# Shaping a minibinder for a DUF1844 protein

The starting design is a 92-residue helical minibinder that lays its first two helices against a bacterial DUF1844 domain-containing protein.

Target sequence: MLASAEEVGVSARPEISFNALVVSLATSAAVHLGDVVDSSSGKRQSPNIEAAGHMLDLLVVLADKTKGNLTPGEEVFLTRVLKELRMRYAEACNSGGSATP

Starting design: DIEALYITMSFSLEELIEEVKKGNDEELKKRVRRRLPFFKLFFPVIIEADPEKAEELYELFKELAKALKENGFEEDLFETLDEIMEEVYGEQ

This is the structural model for those sequences.
């Protein structure tokens, strides 16, 4: 368990950190998959597999460009995010998304 | 953005609680199963960033677990929720 107050510092202000960027992209992907509520509308969106795939692609590019340059906490978080989103994306494509090569 | 993540999780949990109280069908079971990994992934981020908001989410996780149990959902679903809450709060 990490020390929350000291680690973050100013918790009320949005931070532009690597994990914050990952959260932003992953949340957008999950909203597009229809898995979570869109914070701006307050409603769950209809699945948009293409948009979800684009968010996942951005995360993959991010992982590739930062390889070997992440803190252990950043690496663990990004790895978990990619694993879960790849699995969910694949399920969405199988279930009825548009299958484009 | 911690604020957007909190709002997303809060609304997603509230929506699920409401739906679970209304029924227990295969589509809802799938939706719950799809969302739990996302909650498990992101809850620790909120705990680190804003313990007060984490406490609010913790209460919602408890409500969801209770609703799942009361409406006959599979044990592995609410066991996953208990694991999320216990791993972070139960280890104190």
């Amino acid at each position: 368990m990490l020390a929350s107050a000291e680690e973050v510092g100013v918790s009320a202000r949005p931070e532009i950190s690597f994990n914050a960027l990952v959260v932003s992209l992953a949340t957008s992907a999950a909203v597009h998959l229809g898995d979570v509520v869109d914070s701006s509308s307050g409603k769950r969106q209809s699945p948009n597999i293409e948009a979800a795939g684009h968010m996942l692609d951005l995360l993959v590019v991010l992982a590739d460009k930062t390889k070997g340059n992440l803190t252990p906490g950043e690496e663990v978080f990004l790895t978990r995010v990619l694993k879960e989103l790849r699995m969910r994306y694949a399920e969405a494509c199988n279930s009825g998304g548009s299958a484009t090569p | 953005d911690i604020e957007a993540l909190y709002i997303t999780m809060s609304f997603s949990l509230e929506e699920l609680i409401e739906e679970v109280k209304k029924g227990n069908d295969e589509e809802l079971k799938k939706r719950v199963r799809r969302r739990l990994p996302f909650f498990k992934l992101f809850f620790p981020v909120i705990i680190e960033a804003d313990p007060e908001k984490a406490e609010e989410l913790y209460e919602l996780f408890k409500e969801l677990a209770k609703a799942l149990k009361e409406n006959g959902f599979e044990e592995d679903l609410f066991e996953t929720l208990d694991e999320i809450m216990e791993e972070v709060y139960g280890e104190q």

The binder's first helix follows a target loop: T8, F11 and S12 meet the target's V36 and V37, while E15 and E19 form salt bridges with its R44. The second helix sets F38, L41, F42 and V45 against a largely nonpolar surface that includes target V23, A26, A30, F77 and V81.

Every structure and binding effect described here is a computational prediction, not a measurement. Each variant mutates the working design, meaning the best binder so far.

## 1. F11Y

Problem: Binder F11, in the first helix, rests on target V37 and G42. What does adding a hydroxyl to its ring do?

Solution: Predicted affinity increases, and F11Y joins the working design. Tyrosine touches the same two residues, so the contacts do not explain the gain.

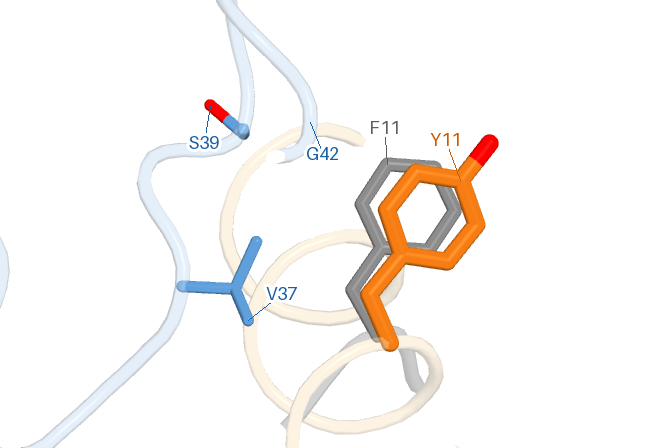
F11Y beside target V37, S39 and G42, with the old side chain gray, the new one orange and target residues blue. Each close-up shows one of several predicted models, with close polar atoms joined by dashes; the text counts only contacts that most of the models share.

## 2. T8N+E15I+F42I+V45S

Problem: Binder T8 holds target V36 and the V37 backbone, and E15 pairs with target R44. F42 covers target A26 and T27, and V45 target V23 and F77. What happens when all four change?

Solution: Predicted affinity decreases sharply, and the variant is dropped. It cannot be placed reliably on the target. Losing a salt bridge and nonpolar surface together may be responsible.

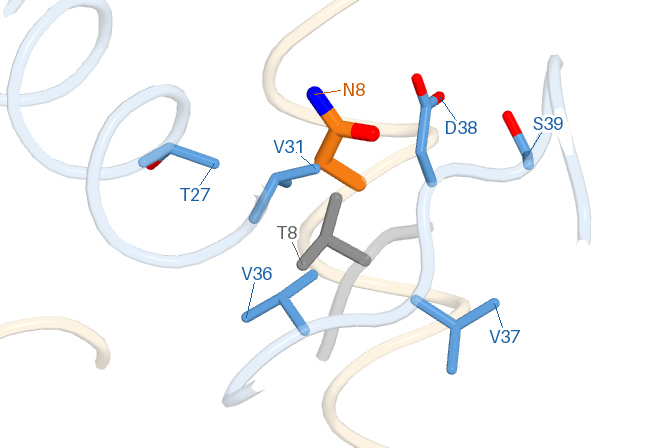
T8N near target T27, V36, V37 and S39.

## 3. D1T+A4T+E15K+L41G

Problem: Binder D1 and A4 only graze target A20 and S39, respectively. E15 pairs with target R44, and L41 lies across target R80, V81 and E84. How does this combination fare?

Solution: It is predicted to be very harmful and is set aside. No dependable binding arrangement emerges. Plausibly, lysine repels target R44, while glycine removes packing and loosens the second helix.

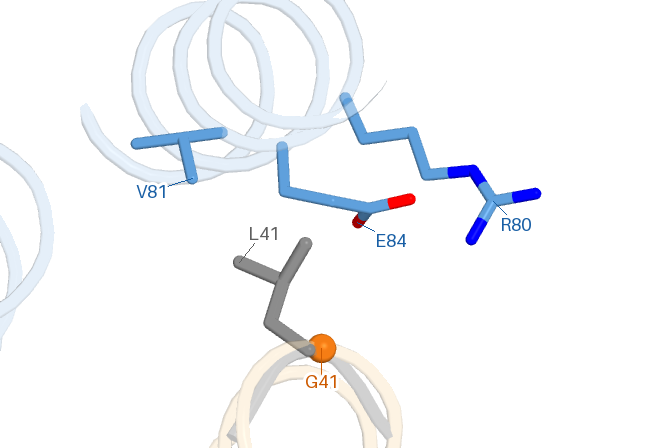
L41G overlaid on the earlier pose, with target R80, V81 and E84.

## 4. Y11N+R31L

Problem: Binder Y11 touches target V37 and G42, while R31 puts a positive charge near target R44. What follows from shrinking one and neutralizing the other?

Solution: Predicted affinity is about the same, so the working design stands. N11 keeps only target V37, L31 brushes target D35 and R44, and binder F42 gains target F77. Reduced repulsion may offset lost packing.

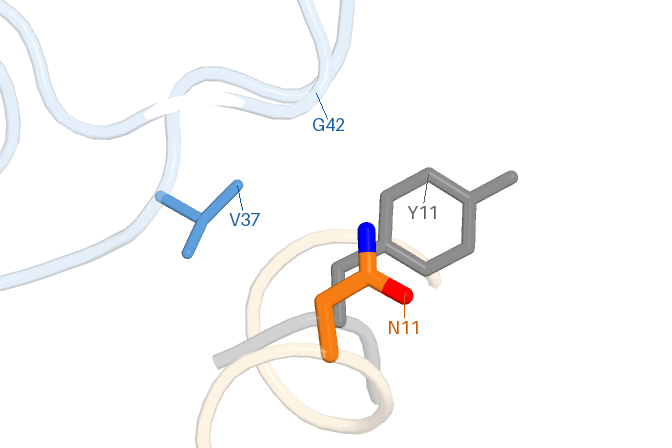
Y11N beside target V37 and G42.

## 5. A4D+Y11L+S12T+V45F

Problem: Binder A4 grazes target S39, Y11 covers target V37 and G42, and S12 hydrogen-bonds to that valine's backbone. On the second helix, V45 meets target V23 and F77. What do these replacements bring?

Solution: They are expected to enhance affinity, and all four are kept. D4 settles against target S39, L11 retains target V37, and T12 keeps the hydrogen bond while adding target V36. F45 spans target N19, A20 and V23, and contacts shift around binder F38 and F42. The extra methyl at 12 and ring at 45 may improve the fit, though neither is tested alone.

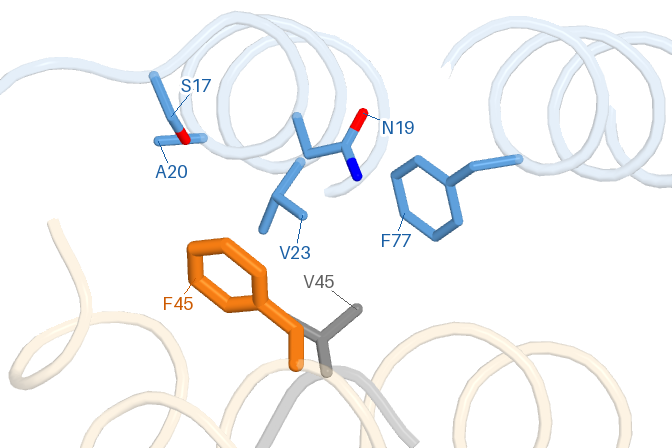
V45F among target N19, A20, V23 and F77.

## 6. L11H+L41R

Problem: Binder L11 touches target V37, and L41 touches target R80, V81 and E84. How do more polar side chains compare?

Solution: The predicted effect is negative, and both leucines stay. H11 still meets target V37. R41 reaches target F77 and forms a salt bridge with target E84, but also approaches the positive target R80. Repulsion and the cost of partly burying a charge may outweigh the new pairing.

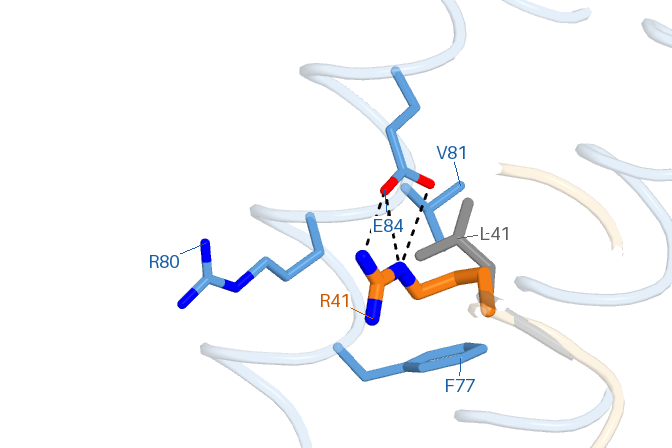
L41R with target F77, R80, V81 and E84.

## 7. P37A+F38Y

Problem: In the binder's second helix, P37 skims target E84, and F38 sits on target T27, A30 and V36. What comes of changing these neighbors?

Solution: The pair is predicted to be helpful and is carried forward. Y38 keeps target A30 and V36 and hydrogen-bonds to target D35, although binder F42 loses target F77 and V81. The new bond may contribute, as may alanine, which suits a helix better than proline.

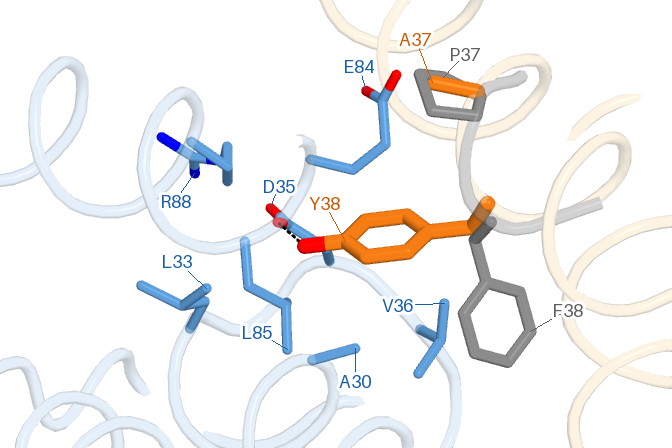
P37A+F38Y near target A30, D35, V36 and E84.

## 8. T12I+E15M+L41N+F45M

Problem: Binder T12 and E15 engage the target loop at V36, V37 and R44. L41 covers target R80, V81 and E84, and F45 target N19, A20 and V23. What if the first helix becomes less polar and the second more so?

Solution: This is expected to reduce affinity greatly, so nothing is kept. The binder's placement becomes uncertain, perhaps because a hydrogen-bonding hydroxyl, a salt bridge and leucine packing disappear at once.

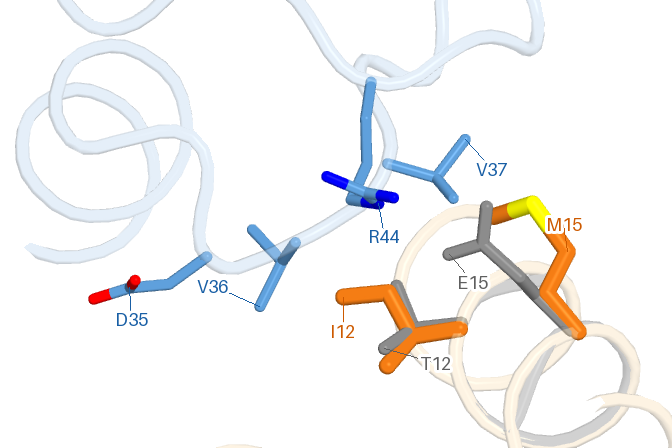
T12I+E15M superimposed on the earlier pose, with target V36, V37 and R44.

## 9. L11V+E15Y+R35K+L41F

Problem: Binder L11 touches target V37 and G42, E15 pairs with target R44, and R35 bonds to the target's D35 backbone. L41 rests on target R80, V81 and E84. How does the interface respond?

Solution: Predicted affinity decreases, and the working design is unchanged. The binder sits differently, with F41 contacting target A26, A30, V81, E84, L85 and R88. Positions 11, 15 and 35 have no lasting partners, suggesting that broader helix packing cannot repay the lost loop contacts.

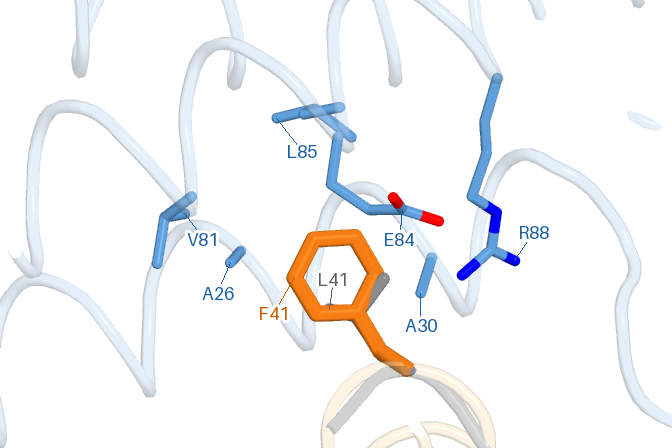
L41F with the old binder overlaid on the new pose, near target A26, A30, V81 and L85.

## 10. I2V+I7K

Problem: Binder I2 has no stable target partner, and I7 leans on target S39. Do a shorter side chain at 2 and a charge at 7 matter?

Solution: They are predicted to be harmless but bring no gain, and are not adopted. K7 still touches target S39, probably through its hydrocarbon stem, while binder L11 loses target G42.

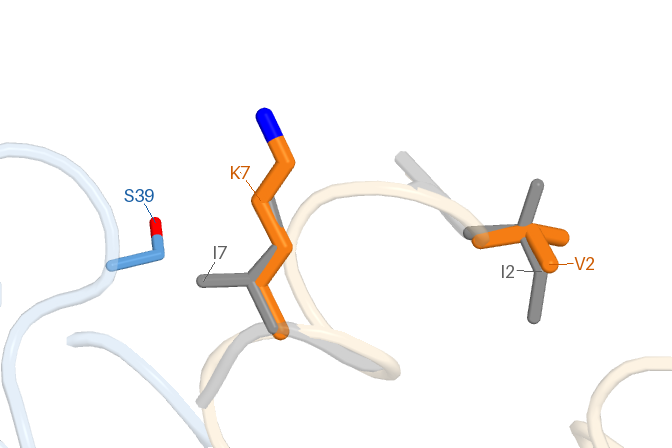
I2V+I7K with target S39.

## 11. D4G+E15R+R35M+Y38M

Problem: Binder D4 now only grazes target S39, and E15 pairs with target R44. R35 and Y38 both hydrogen-bond to target D35, with Y38 also covering target A30 and V36. What does replacing them do?

Solution: The predicted effect is strongly negative, and the variant is discarded. R15 bonds to the target's G42 backbone, but both methionines make only faint contact, and binder R31 crowds the like-charged target R44. Losing the salt bridge and both bonds to target D35 is a likely cause.

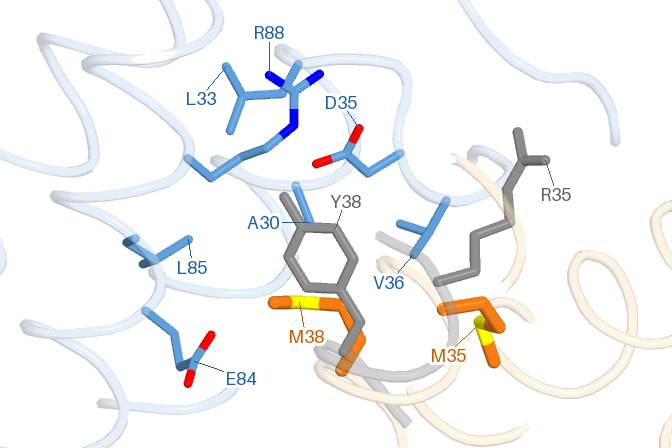
R35M+Y38M near target A30, D35 and V36.

## 12. D4H+L41F

Problem: Binder D4 lightly touches target S39, while L41 spans target R80, V81 and E84. How do rings fare at these positions?

Solution: Predicted affinity decreases steeply, so neither is kept. H4 remains peripheral, and F41 touches target R80 and E84 but misses V81. Leucine may fit that valine better than a flat ring does, although D4H could share the blame.

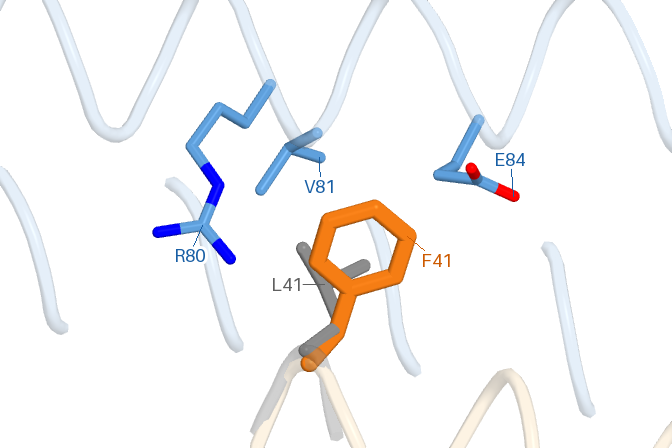
L41F beside target R80, V81 and E84.

## 13. D1S+V88Y

Problem: Neither D1, at the binder's tip, nor V88, in its fourth helix, keeps contact with the target. What effect does mutating them have?

Solution: The pair is expected to enhance affinity and enters the working design. Neither new residue engages the target, but binder I2 now touches the target's own E15. Any benefit appears indirect, and the contacts leave its cause unclear.

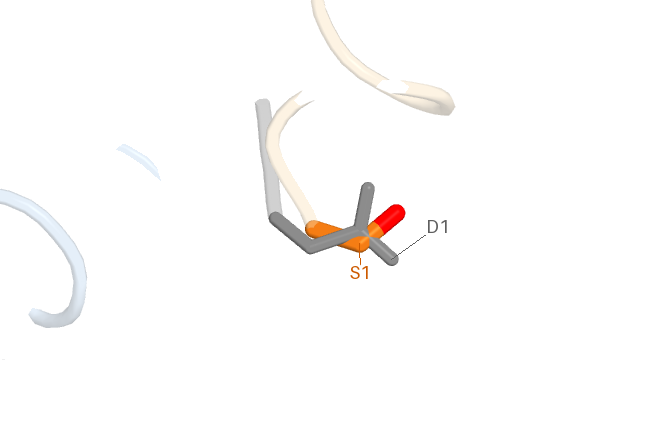
D1S, with no target residue close enough to be drawn.

## 14. I7E+T8N+A37Y+L41I

Problem: Binder I7 meets target S39, and T8 holds target V36 and the V37 backbone. A37 skims target E84, while L41 covers target R80, V81 and E84. Where does this set lead?

Solution: It is predicted to be very harmful and is left behind. N8 hydrogen-bonds to target S39 in place of V37, I41 loses target R80, and binder T12 loses target V36. E7 and Y37 hardly reach the target. A shifted hold on the loop may compound poorer packing at 41.

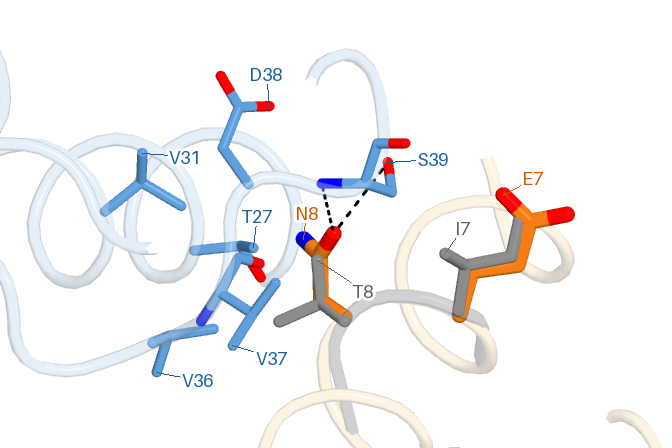
I7E+T8N near target T27, V36, V37 and S39.

## 15. T8S+F42L

Problem: Binder T8 touches target V36 and bonds to the V37 backbone, and F42 lies on target V23 and A26. What happens when both get smaller?

Solution: The change is expected to reduce affinity and is not retained. S8 keeps the hydrogen bond but loses target V36, while L42 only brushes target V23, T27 and F77. Leucine may be too small to cover this patch.

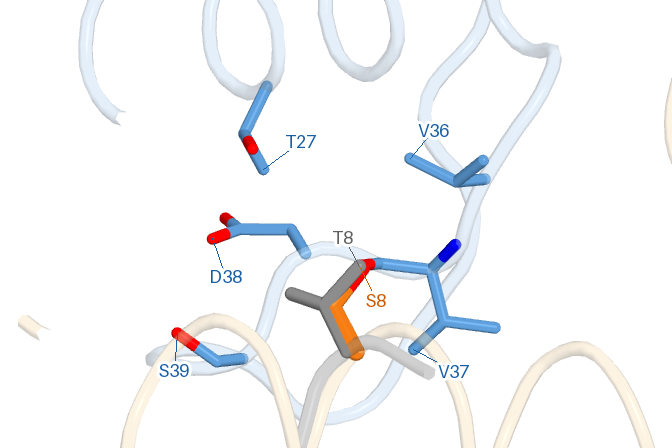
T8S beside target T27, V36 and V37.

## 16. L5A

Problem: Binder L5, early in the first helix, rests against target V23. What does trimming it to alanine do?

Solution: Predicted affinity decreases, so L5 stays. A5 scarcely reaches target V23 and T27, and binder F42 also loses target V23. Leucine probably both buries nonpolar surface and helps seat its neighbors.

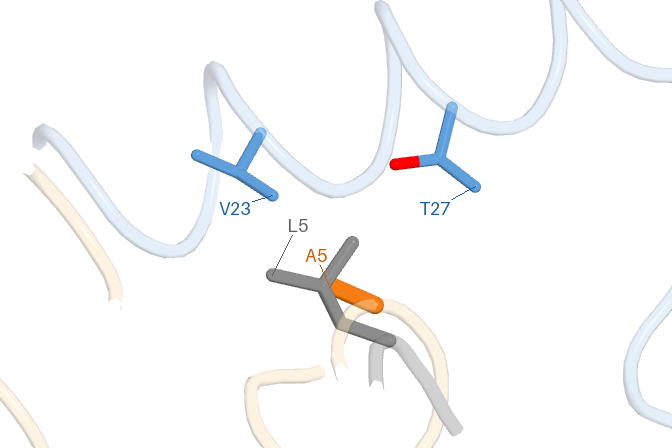
L5A with target V23 and T27.

## 17. T8S

Problem: Binder T8 contacts target V36 and the V37 backbone. What does removing its methyl group do when nothing else changes?

Solution: The predicted effect is neutral, and T8 remains. Serine loses target V36 but preserves the backbone bond, and binder R35 gains a salt bridge with target D35. This points to F42L as the likely liability in variant 15.

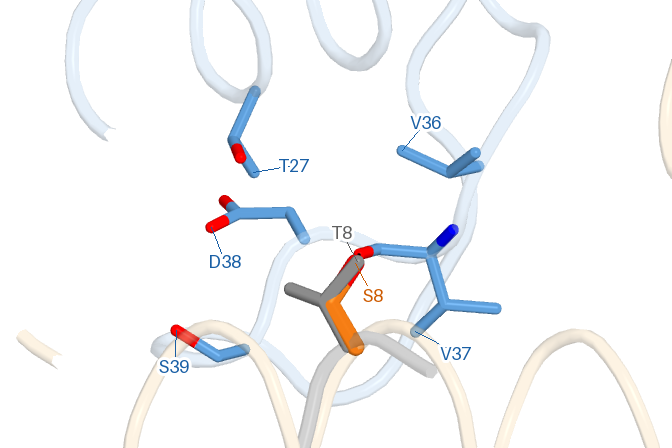
T8S near target V36, V37 and S39.

## 18. F78V

Problem: Binder F78 lies in the fourth helix, without a steady target partner. Does its size matter?

Solution: Predicted affinity holds about level, and the mutation is not adopted. V78 also stays clear of the target. Binder I2 loses target E15, suggesting that this contact contributes little.

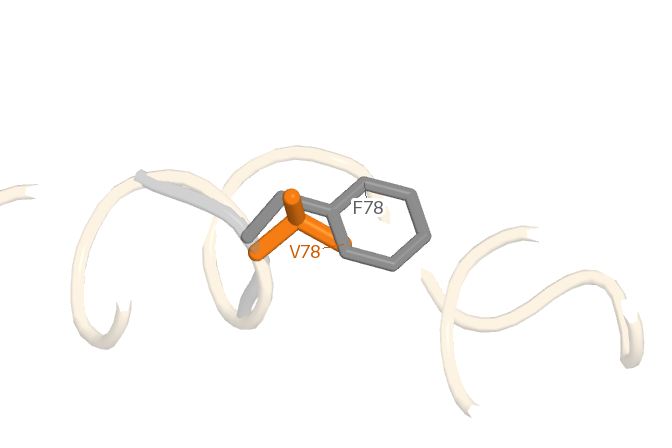
F78V, with no target residue near enough to show.

## What this target wants from a binder

The best design is variant 13, with far higher predicted affinity than the start and a confidently modelled interface. It carries D1S+A4D+F11L+S12T+P37A+F38Y+V45F+V88Y.

Final design: SIEDLYITMSLTLEELIEEVKKGNDEELKKRVRRRLAYFKLFFPFIIEADPEKAEELYELFKELAKALKENGFEEDLFETLDEIMEEYYGEQ

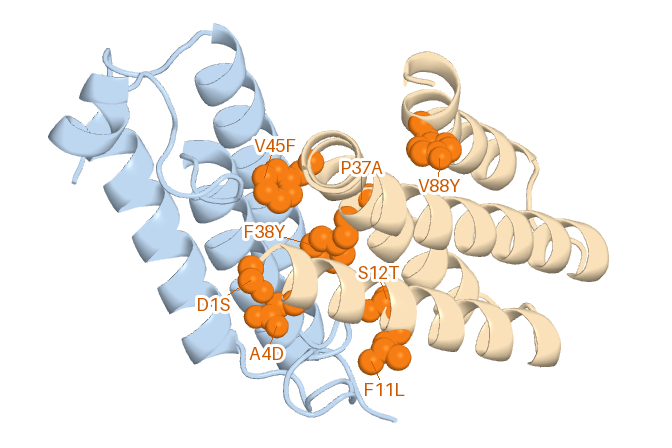
The final complex, with the target pale blue, the binder pale orange and side chains that differ from the start as orange spheres.

Along the target loop, the predictions favor precise polar contacts. These are small hydroxyl side chains at binder positions 8 and 12 for the target's V37 backbone, glutamate at 15 for target R44, and arginine at 35 and tyrosine at 38 for target D35. Every variant replacing binder E15 loses predicted affinity, although each also carries other mutations.

On the target helices, the predictions favor well-fitted nonpolar side chains: leucine at binder position 5 against target V23, leucine at 41 against target V81, and phenylalanines at 42 and 45 over target A20, V23 and A26. Binder positions 2, 7, 11 and 78 appear more tolerant.

The predictions argue against shrinking binder L5 or F42 and against giving up loop contacts for packing elsewhere. They also discourage replacing L41, since every combination that does so is expected to reduce affinity, whether the substitute is small, polar, charged, aromatic or just differently branched.